Reading a nanobody interface edit by edit

A histidine, whose ring can both form hydrogen bonds and rest against nonpolar groups, sits in a loop of the target site, alongside other loops and stretches of helix. The target is a methylated-DNA-[protein]-cysteine S-methyltransferase DNA binding domain-containing protein from unclassified Candidatus Saccharibacteria, and the binder is a 122-residue nanobody. Every structure and every change in binding described here is computed, not measured.

Target sequence: MVRLIAMQFRDRVYKIVAQIPRGRVVTYGQVAALCGRPRAARIVGGIAHWGDHSLPWQRVVHKDGSLAAGYPGGVEGHKQVLEAEGIRVSKDYKVDIERLKWNP

Starting binder: EVQLVESGGGVVQPGGSLRLSCAASGFTDSIVVFYWYRQAAGIERELIASIYRKGTTYYVDSVKGRFTISRDNSENTMYLQMNSLRAEDTGLYYCASGALTRSPTIGYKMYWGQGTLVTVSS

Here is the predicted structure of the unmutated complex.
């Protein structure tokens, strides 16, 4: 039961992350809420870290727009991928979440 | 076709060195980052190093000071120099790359090689 429930949630997370458009971002909490577990942002972070790295995880940020320290290459690696996609990142490693937030 | 091809794996004694190569072909000059991952038997694949288009590098703690990632000035080949190898470094080493695409929705894709085996044993 626990393993089956976790795999179902993880698959929903994968489906949502795969849909985030280039040039938009979401938060870990937003992904959790869209997948039916609004208090599970930490679990989404774990899925990002251990899960399918072929997905556009660079488009998932913290609630305040901060980049992920756990992203490959740290916040600088996260910044470089987002900038290659055309998203501006501030000197303190934040994006303008209010402007860039994806509203599916 | 888009393809990543690793080479340089082999058998080496503890304390030895190997240099892995990853040649990319078929890309449209859109590679943002190269990664090295490794997978030991019975363990999930783990990221160990990355190098970005602008030259920034990243290493996990277990390889810092022993491994060096680099890329050729020709842009589509990267290397992993592995020194002071240990038995726990044994595994299948995968090259991966992240590249921009023309898709209006995703716009970014990960590509994977097939792996090259590194065995550290006496």

Residues are numbered sequentially along each chain, not by an antibody scheme. All edits are to the binder, whose variable loops are CDR1, CDR2 and CDR3. Each trial is built on and compared with the baseline, the best design so far.

Do G107E and M110H, both in CDR3, weaken or strengthen the binder's predicted grip? Neither; it is essentially unchanged. E107 forms a salt bridge with target R59, while H110 trades methionine's packing against target H53 and S54 for a hydrogen bond to the H53 backbone. Binder T105 and I106 lose their backbone hydrogen bonds to the target, so gains and losses may cancel. The starting design remains the baseline.

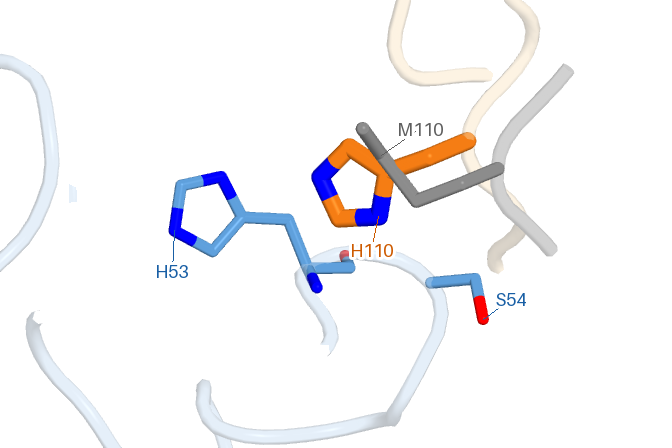
M110H beside target H53 and S54, with the old side chain gray, the new one orange and target residues blue, as in all the close-ups. Each close-up shows one of several predicted models, with close polar atoms joined by dashes; a bond that most other predictions lack is treated as absent in the text.

Is F34M with Y108L a gain-of-affinity pair? Yes, predicted affinity improves, and both edits enter the baseline. In CDR3, Y108 lies against target Q58 and V81. In a shifted pose, L108 keeps V81 and meets target H53 through both packing and a backbone-to-backbone hydrogen bond. Binder G107 also bonds to that histidine's backbone, and P104 to target R59, while binder T105 and I106 lose their bonds. The smaller leucine may let the loop settle differently, but CDR1 position 34, despite having no steady target contact, could also contribute.

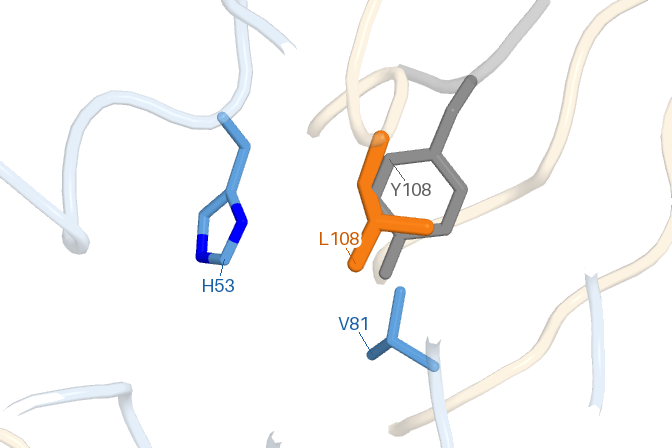
Y108L with target H53 and V81, the old binder laid onto the new pose.

Is the variant with T56S and I106W predicted to be the better binder? No, it is predicted worse, and the baseline stands. In CDR2, S56 keeps threonine's hydrogen bond to target Q80 and replaces packing against target E76 with another. In CDR3, W106 exchanges contact with target S54 for a backbone bond to R59. The cost may lie elsewhere: binder K54 loses its salt bridge to target E83, and binder G107 and L108 both give up interactions with target H53.

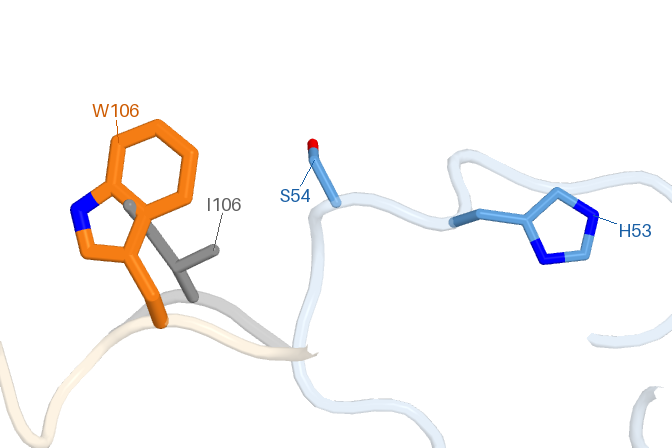
I106W with target H53 and S54.

Which word fits predicted binding with Y52M and P104W, stronger or weaker? Weaker, by a wide margin, so neither edit is kept. In the baseline, the ring of CDR2's Y52 lies against G77 and Q80 on a target helix, and the backbone of CDR3's P104 bonds to target R59. The variant cannot be placed reliably on the target. Losing either the flat ring or proline's stiffness could be responsible.

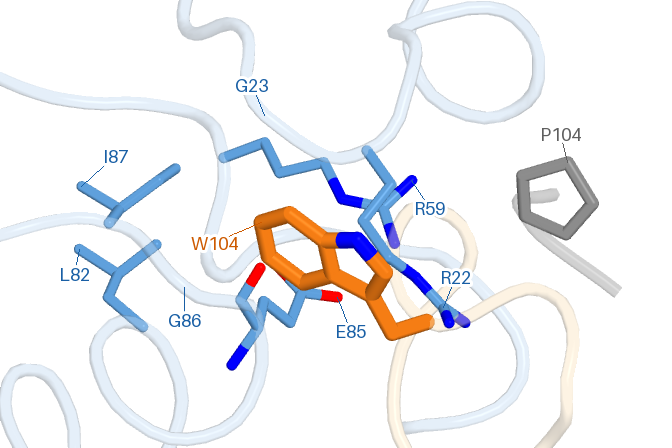
P104W near target R22, R59 and E85, the variant laid onto the earlier pose.

In which direction do L108N and M110Q shift predicted affinity? Sharply downward, and both are dropped. Binder L108 and M110 rest against target H53, with the leucine also reaching target V81. No dependable pose emerges for the variant, but polar amides are plausibly poor substitutes here, since burying them means stripping away their water.

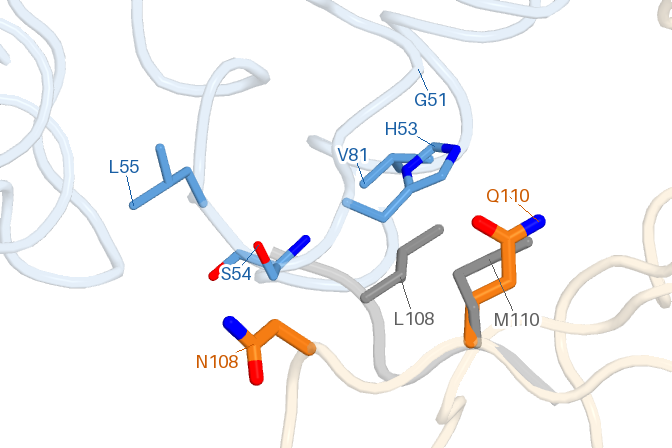
L108N and M110Q near target H53, S54 and V81, overlaid on the earlier pose.

Do Y52H and I106Y weaken or strengthen the modelled grip? They weaken it greatly, leaving the baseline unchanged. Histidine offers a smaller, more polar ring where tyrosine covers target G77 and Q80, while a bulky aromatic replaces the isoleucine beside target S54. With the variant's placement uncertain, either edit could be to blame.

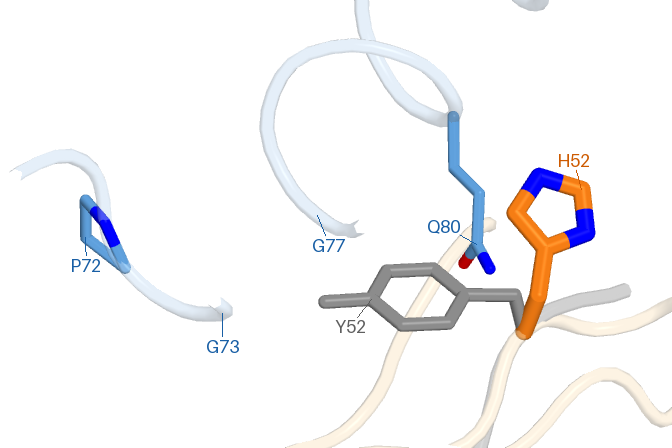
Y52H with target P72, G73, G77 and Q80.

Are L100M and T105M, both in CDR3, a gain-of-affinity combination? No, they reduce predicted affinity and are set aside. M100 retains leucine's contact with target A84 and adds R22 and E85. M105 reaches target Q19 and P21, whereas threonine only grazes the surface. Binder G107, however, loses its backbone bond to target H53. That loss, or the cost of ordering two flexible side chains, may outweigh the added packing.

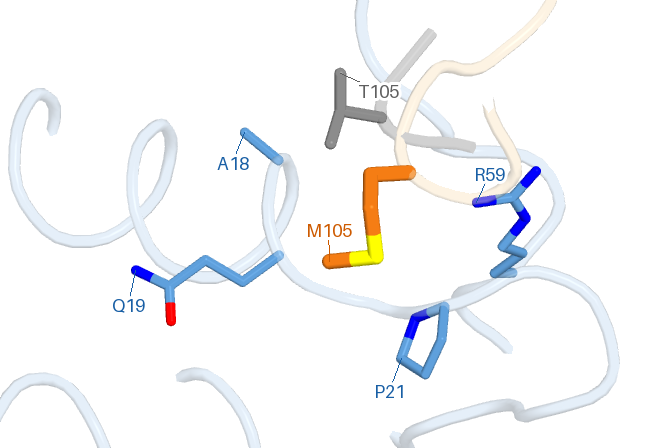
T105M with target A18, Q19, P21 and R59.

Is the G107I variant predicted to be the better binder? No, it is predicted far worse, so glycine stays. G107 bonds backbone to backbone with target H53, and with isoleucine there the complex has no trustworthy arrangement. This lone edit ties the loss to one position. A branched side chain probably obstructs the close approach or disfavors a backbone shape that glycine allows.

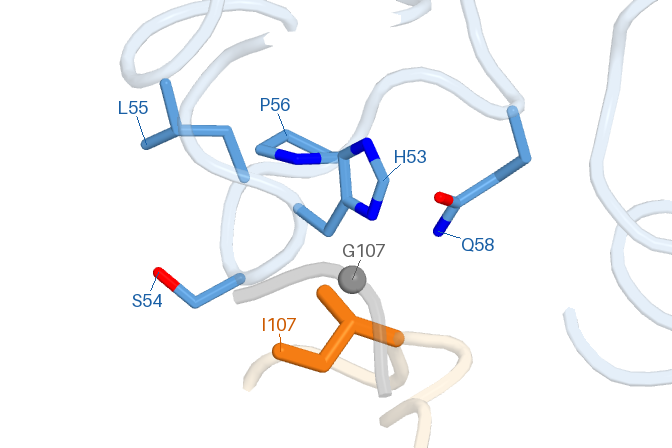
G107I with target H53, S54, L55, P56 and Q58.

Is binding with Y52N and L100Y expected to be stronger or weaker? Much weaker, and the baseline holds. Asparagine removes the ring that lies on target G77 and Q80, and tyrosine adds bulk where leucine meets target A84. Lost packing and crowding are both reasonable explanations, though there is no reliable structure to check them against.

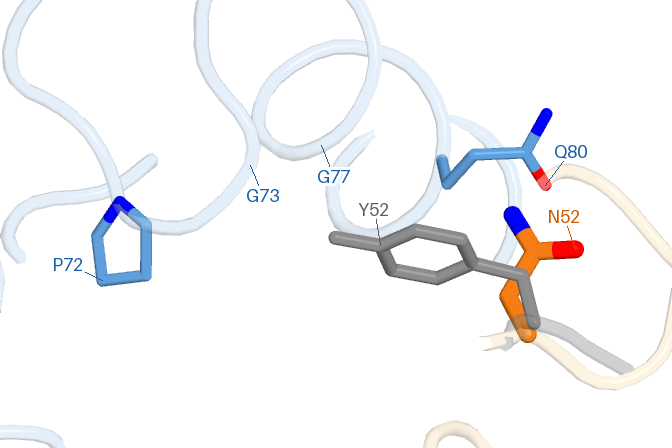
Y52N near target P72, G73, G77 and Q80, overlaid on the earlier pose.

Which way do Y35F and M110Q move predicted affinity? Steeply downward, so neither is retained. Y35 in CDR1 only brushes target H53 and P72, while M110 sits against that histidine; the new contacts cannot be assigned. M110Q now features in two large losses, which casts suspicion on it, although the missing tyrosine hydroxyl may matter too.

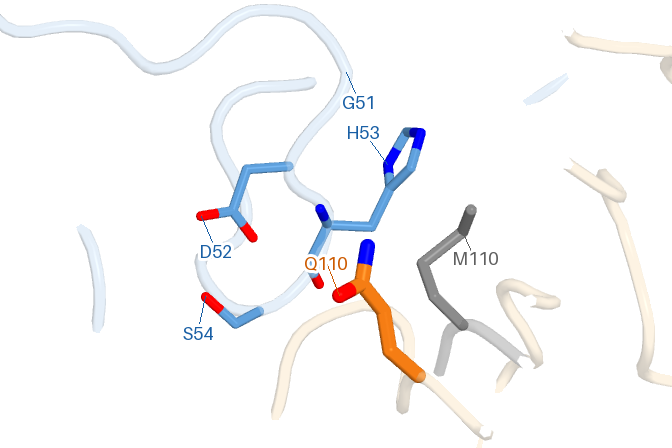
M110Q with target G51, D52, H53 and S54.

Does T101S weaken or strengthen the predicted grip? It strengthens it, and the edit joins the baseline. Threonine and serine at this CDR3 position both hydrogen-bond through the backbone to target R22. The gains appear farther along the loop, where T105 settles against target A18 and G107 adds a backbone bond to target Q58. Removing a methyl group seems to let the neighboring residues fit more closely.

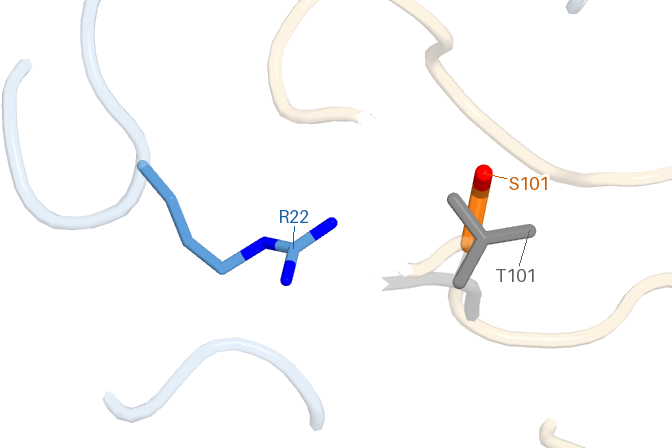
T101S with target R22.

Do T57I and S103D bring a gain of affinity? Yes, predicted affinity improves, and both are carried forward. Position 57 in CDR2 has no steady target contact before or after, and position 103 in CDR3 only skims target R22 in either form. Aspartate might benefit from that arginine's positive charge, but no salt bridge appears, and the contacts do not explain the gain.

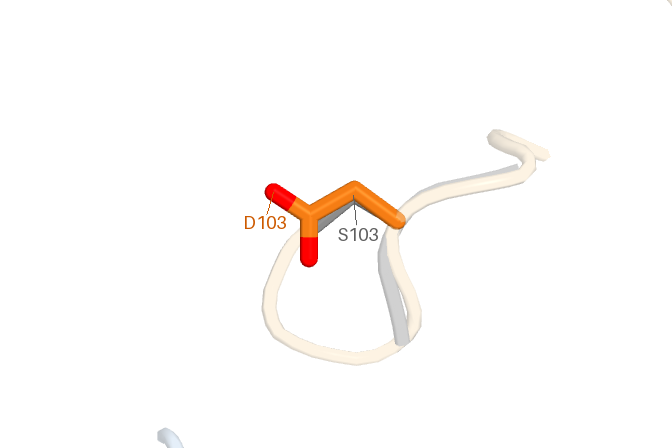
S103D, with no target residue close enough to be drawn.

Is the variant with L100W and I106W predicted to bind better? No, far worse, and it is discarded. Binder L100 rests on target A84, while I106 now makes only glancing contact around the target's H53 loop. The variant finds no convincing pose. Two tryptophans may be more than CDR3 can accommodate: a light contact need not mean spare room.

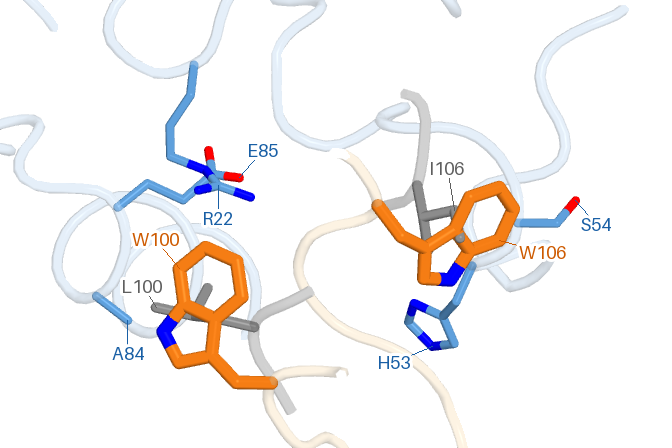
L100W and I106W near target R22, H53, S54, A84 and E85, overlaid on the earlier pose.

Stronger or weaker: which describes predicted binding with G107L? Far weaker, so the baseline keeps its glycine, whose backbone bonds to target H53 and Q58. The variant's position on the target is unresolved. Leucine branches farther from the backbone than isoleucine yet also fares badly, suggesting that the trouble is nonpolar bulk or lost flexibility more than the branch point.

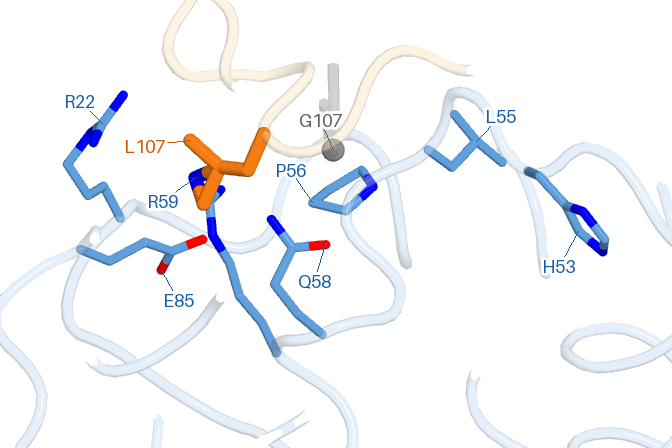
G107L with target residues including H53, Q58 and R59.

In which direction does T105P shift expected affinity? Strongly downward, and threonine is retained. T105 lies against target A18, whereas the proline variant gives no dependable contacts. Proline restricts the backbone and removes its amide hydrogen, which may distort the stretch between binder P104 and G107, both of which bond to the target.

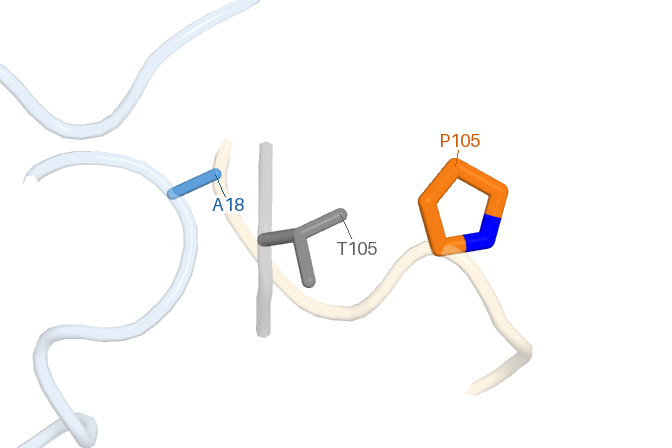
T105P near target A18, overlaid on the earlier pose.

Do I106Y and G107N loosen or tighten the modelled grip? They loosen it severely and are not adopted. Tyrosine replaces a lightly engaged isoleucine, and asparagine replaces the glycine bonded to target H53 and Q58. No clear pose results. The loss fits a need for glycine in this baseline, though I106Y also appears in an earlier losing pair and may share the blame.

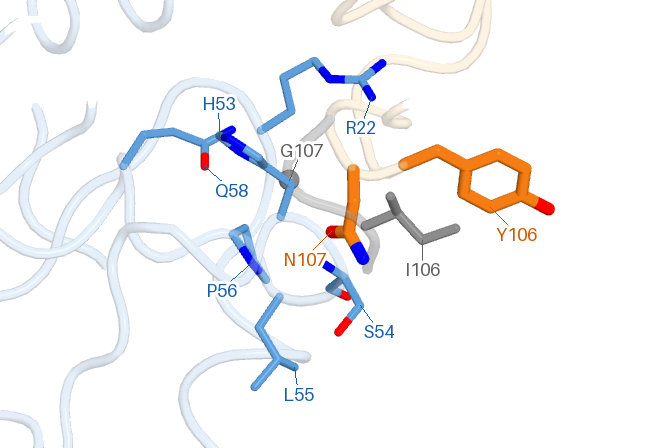
I106Y and G107N near target H53, S54 and Q58, overlaid on the earlier pose.

Is Y52L with D103N a gain-of-affinity pair? No, predicted affinity falls a long way, and the baseline stays. Leucine is nonpolar but lacks the flat face that tyrosine presents to target G77 and Q80, while asparagine removes a negative charge near target R22. The variant's contacts are uncertain, and the two effects cannot be separated.

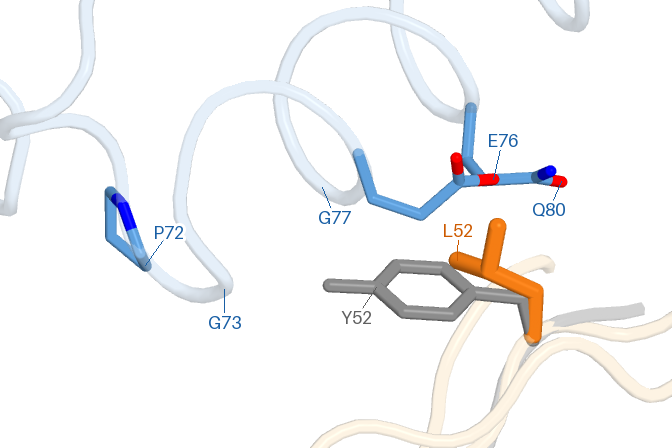
Y52L near target P72, G77 and Q80, overlaid on the earlier pose.

The best design overall carries F34M, T57I, T101S, S103D and Y108L. It is predicted to bind far better than the start, with a confidently modelled interface.

Its sequence: EVQLVESGGGVVQPGGSLRLSCAASGFTDSIVVMYWYRQAAGIERELIASIYRKGTIYYVDSVKGRFTISRDNSENTMYLQMNSLRAEDTGLYYCASGALSRDPTIGLKMYWGQGTLVTVSS

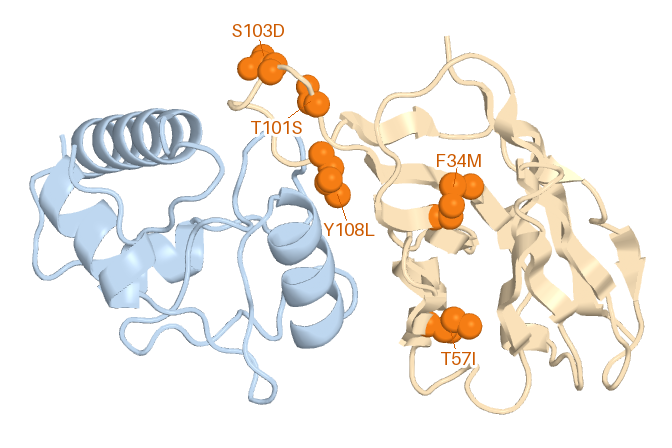
The whole final complex, with the target pale blue, the binder pale orange and the side chains that differ from the start as orange spheres.

Against this target, the predictions favor a CDR3 that binds largely through its backbone: S101 to target R22, P104 to target R59, G107 to target H53 and Q58, and L108 to target H53. Single edits support serine over threonine at 101, threonine over proline at 105, and glycine over isoleucine or leucine at 107. Glutamate at 107 is tolerated alongside M110H, but that is in the starting design, before the glycine bonds to the histidine.

Paired edits suggest, less directly, a preference for medium-sized nonpolar side chains: binder L108 and M110 around target H53, and binder L100 on target A84. In CDR2 they favor tyrosine at 52 against target G77 and Q80, since every replacement fares far worse, though always with a second edit. Nearby, binder K54 supplies a positive charge for target E83, and T56 a hydrogen bond for target Q80. Binder M34, I57 and D103 come with improvements, but their individual roles are unknown.

The predictions argue against large aromatics at binder positions 100 and 106, polar amides at 108 and 110, and edits that add contacts at the expense of the backbone pairing with target H53.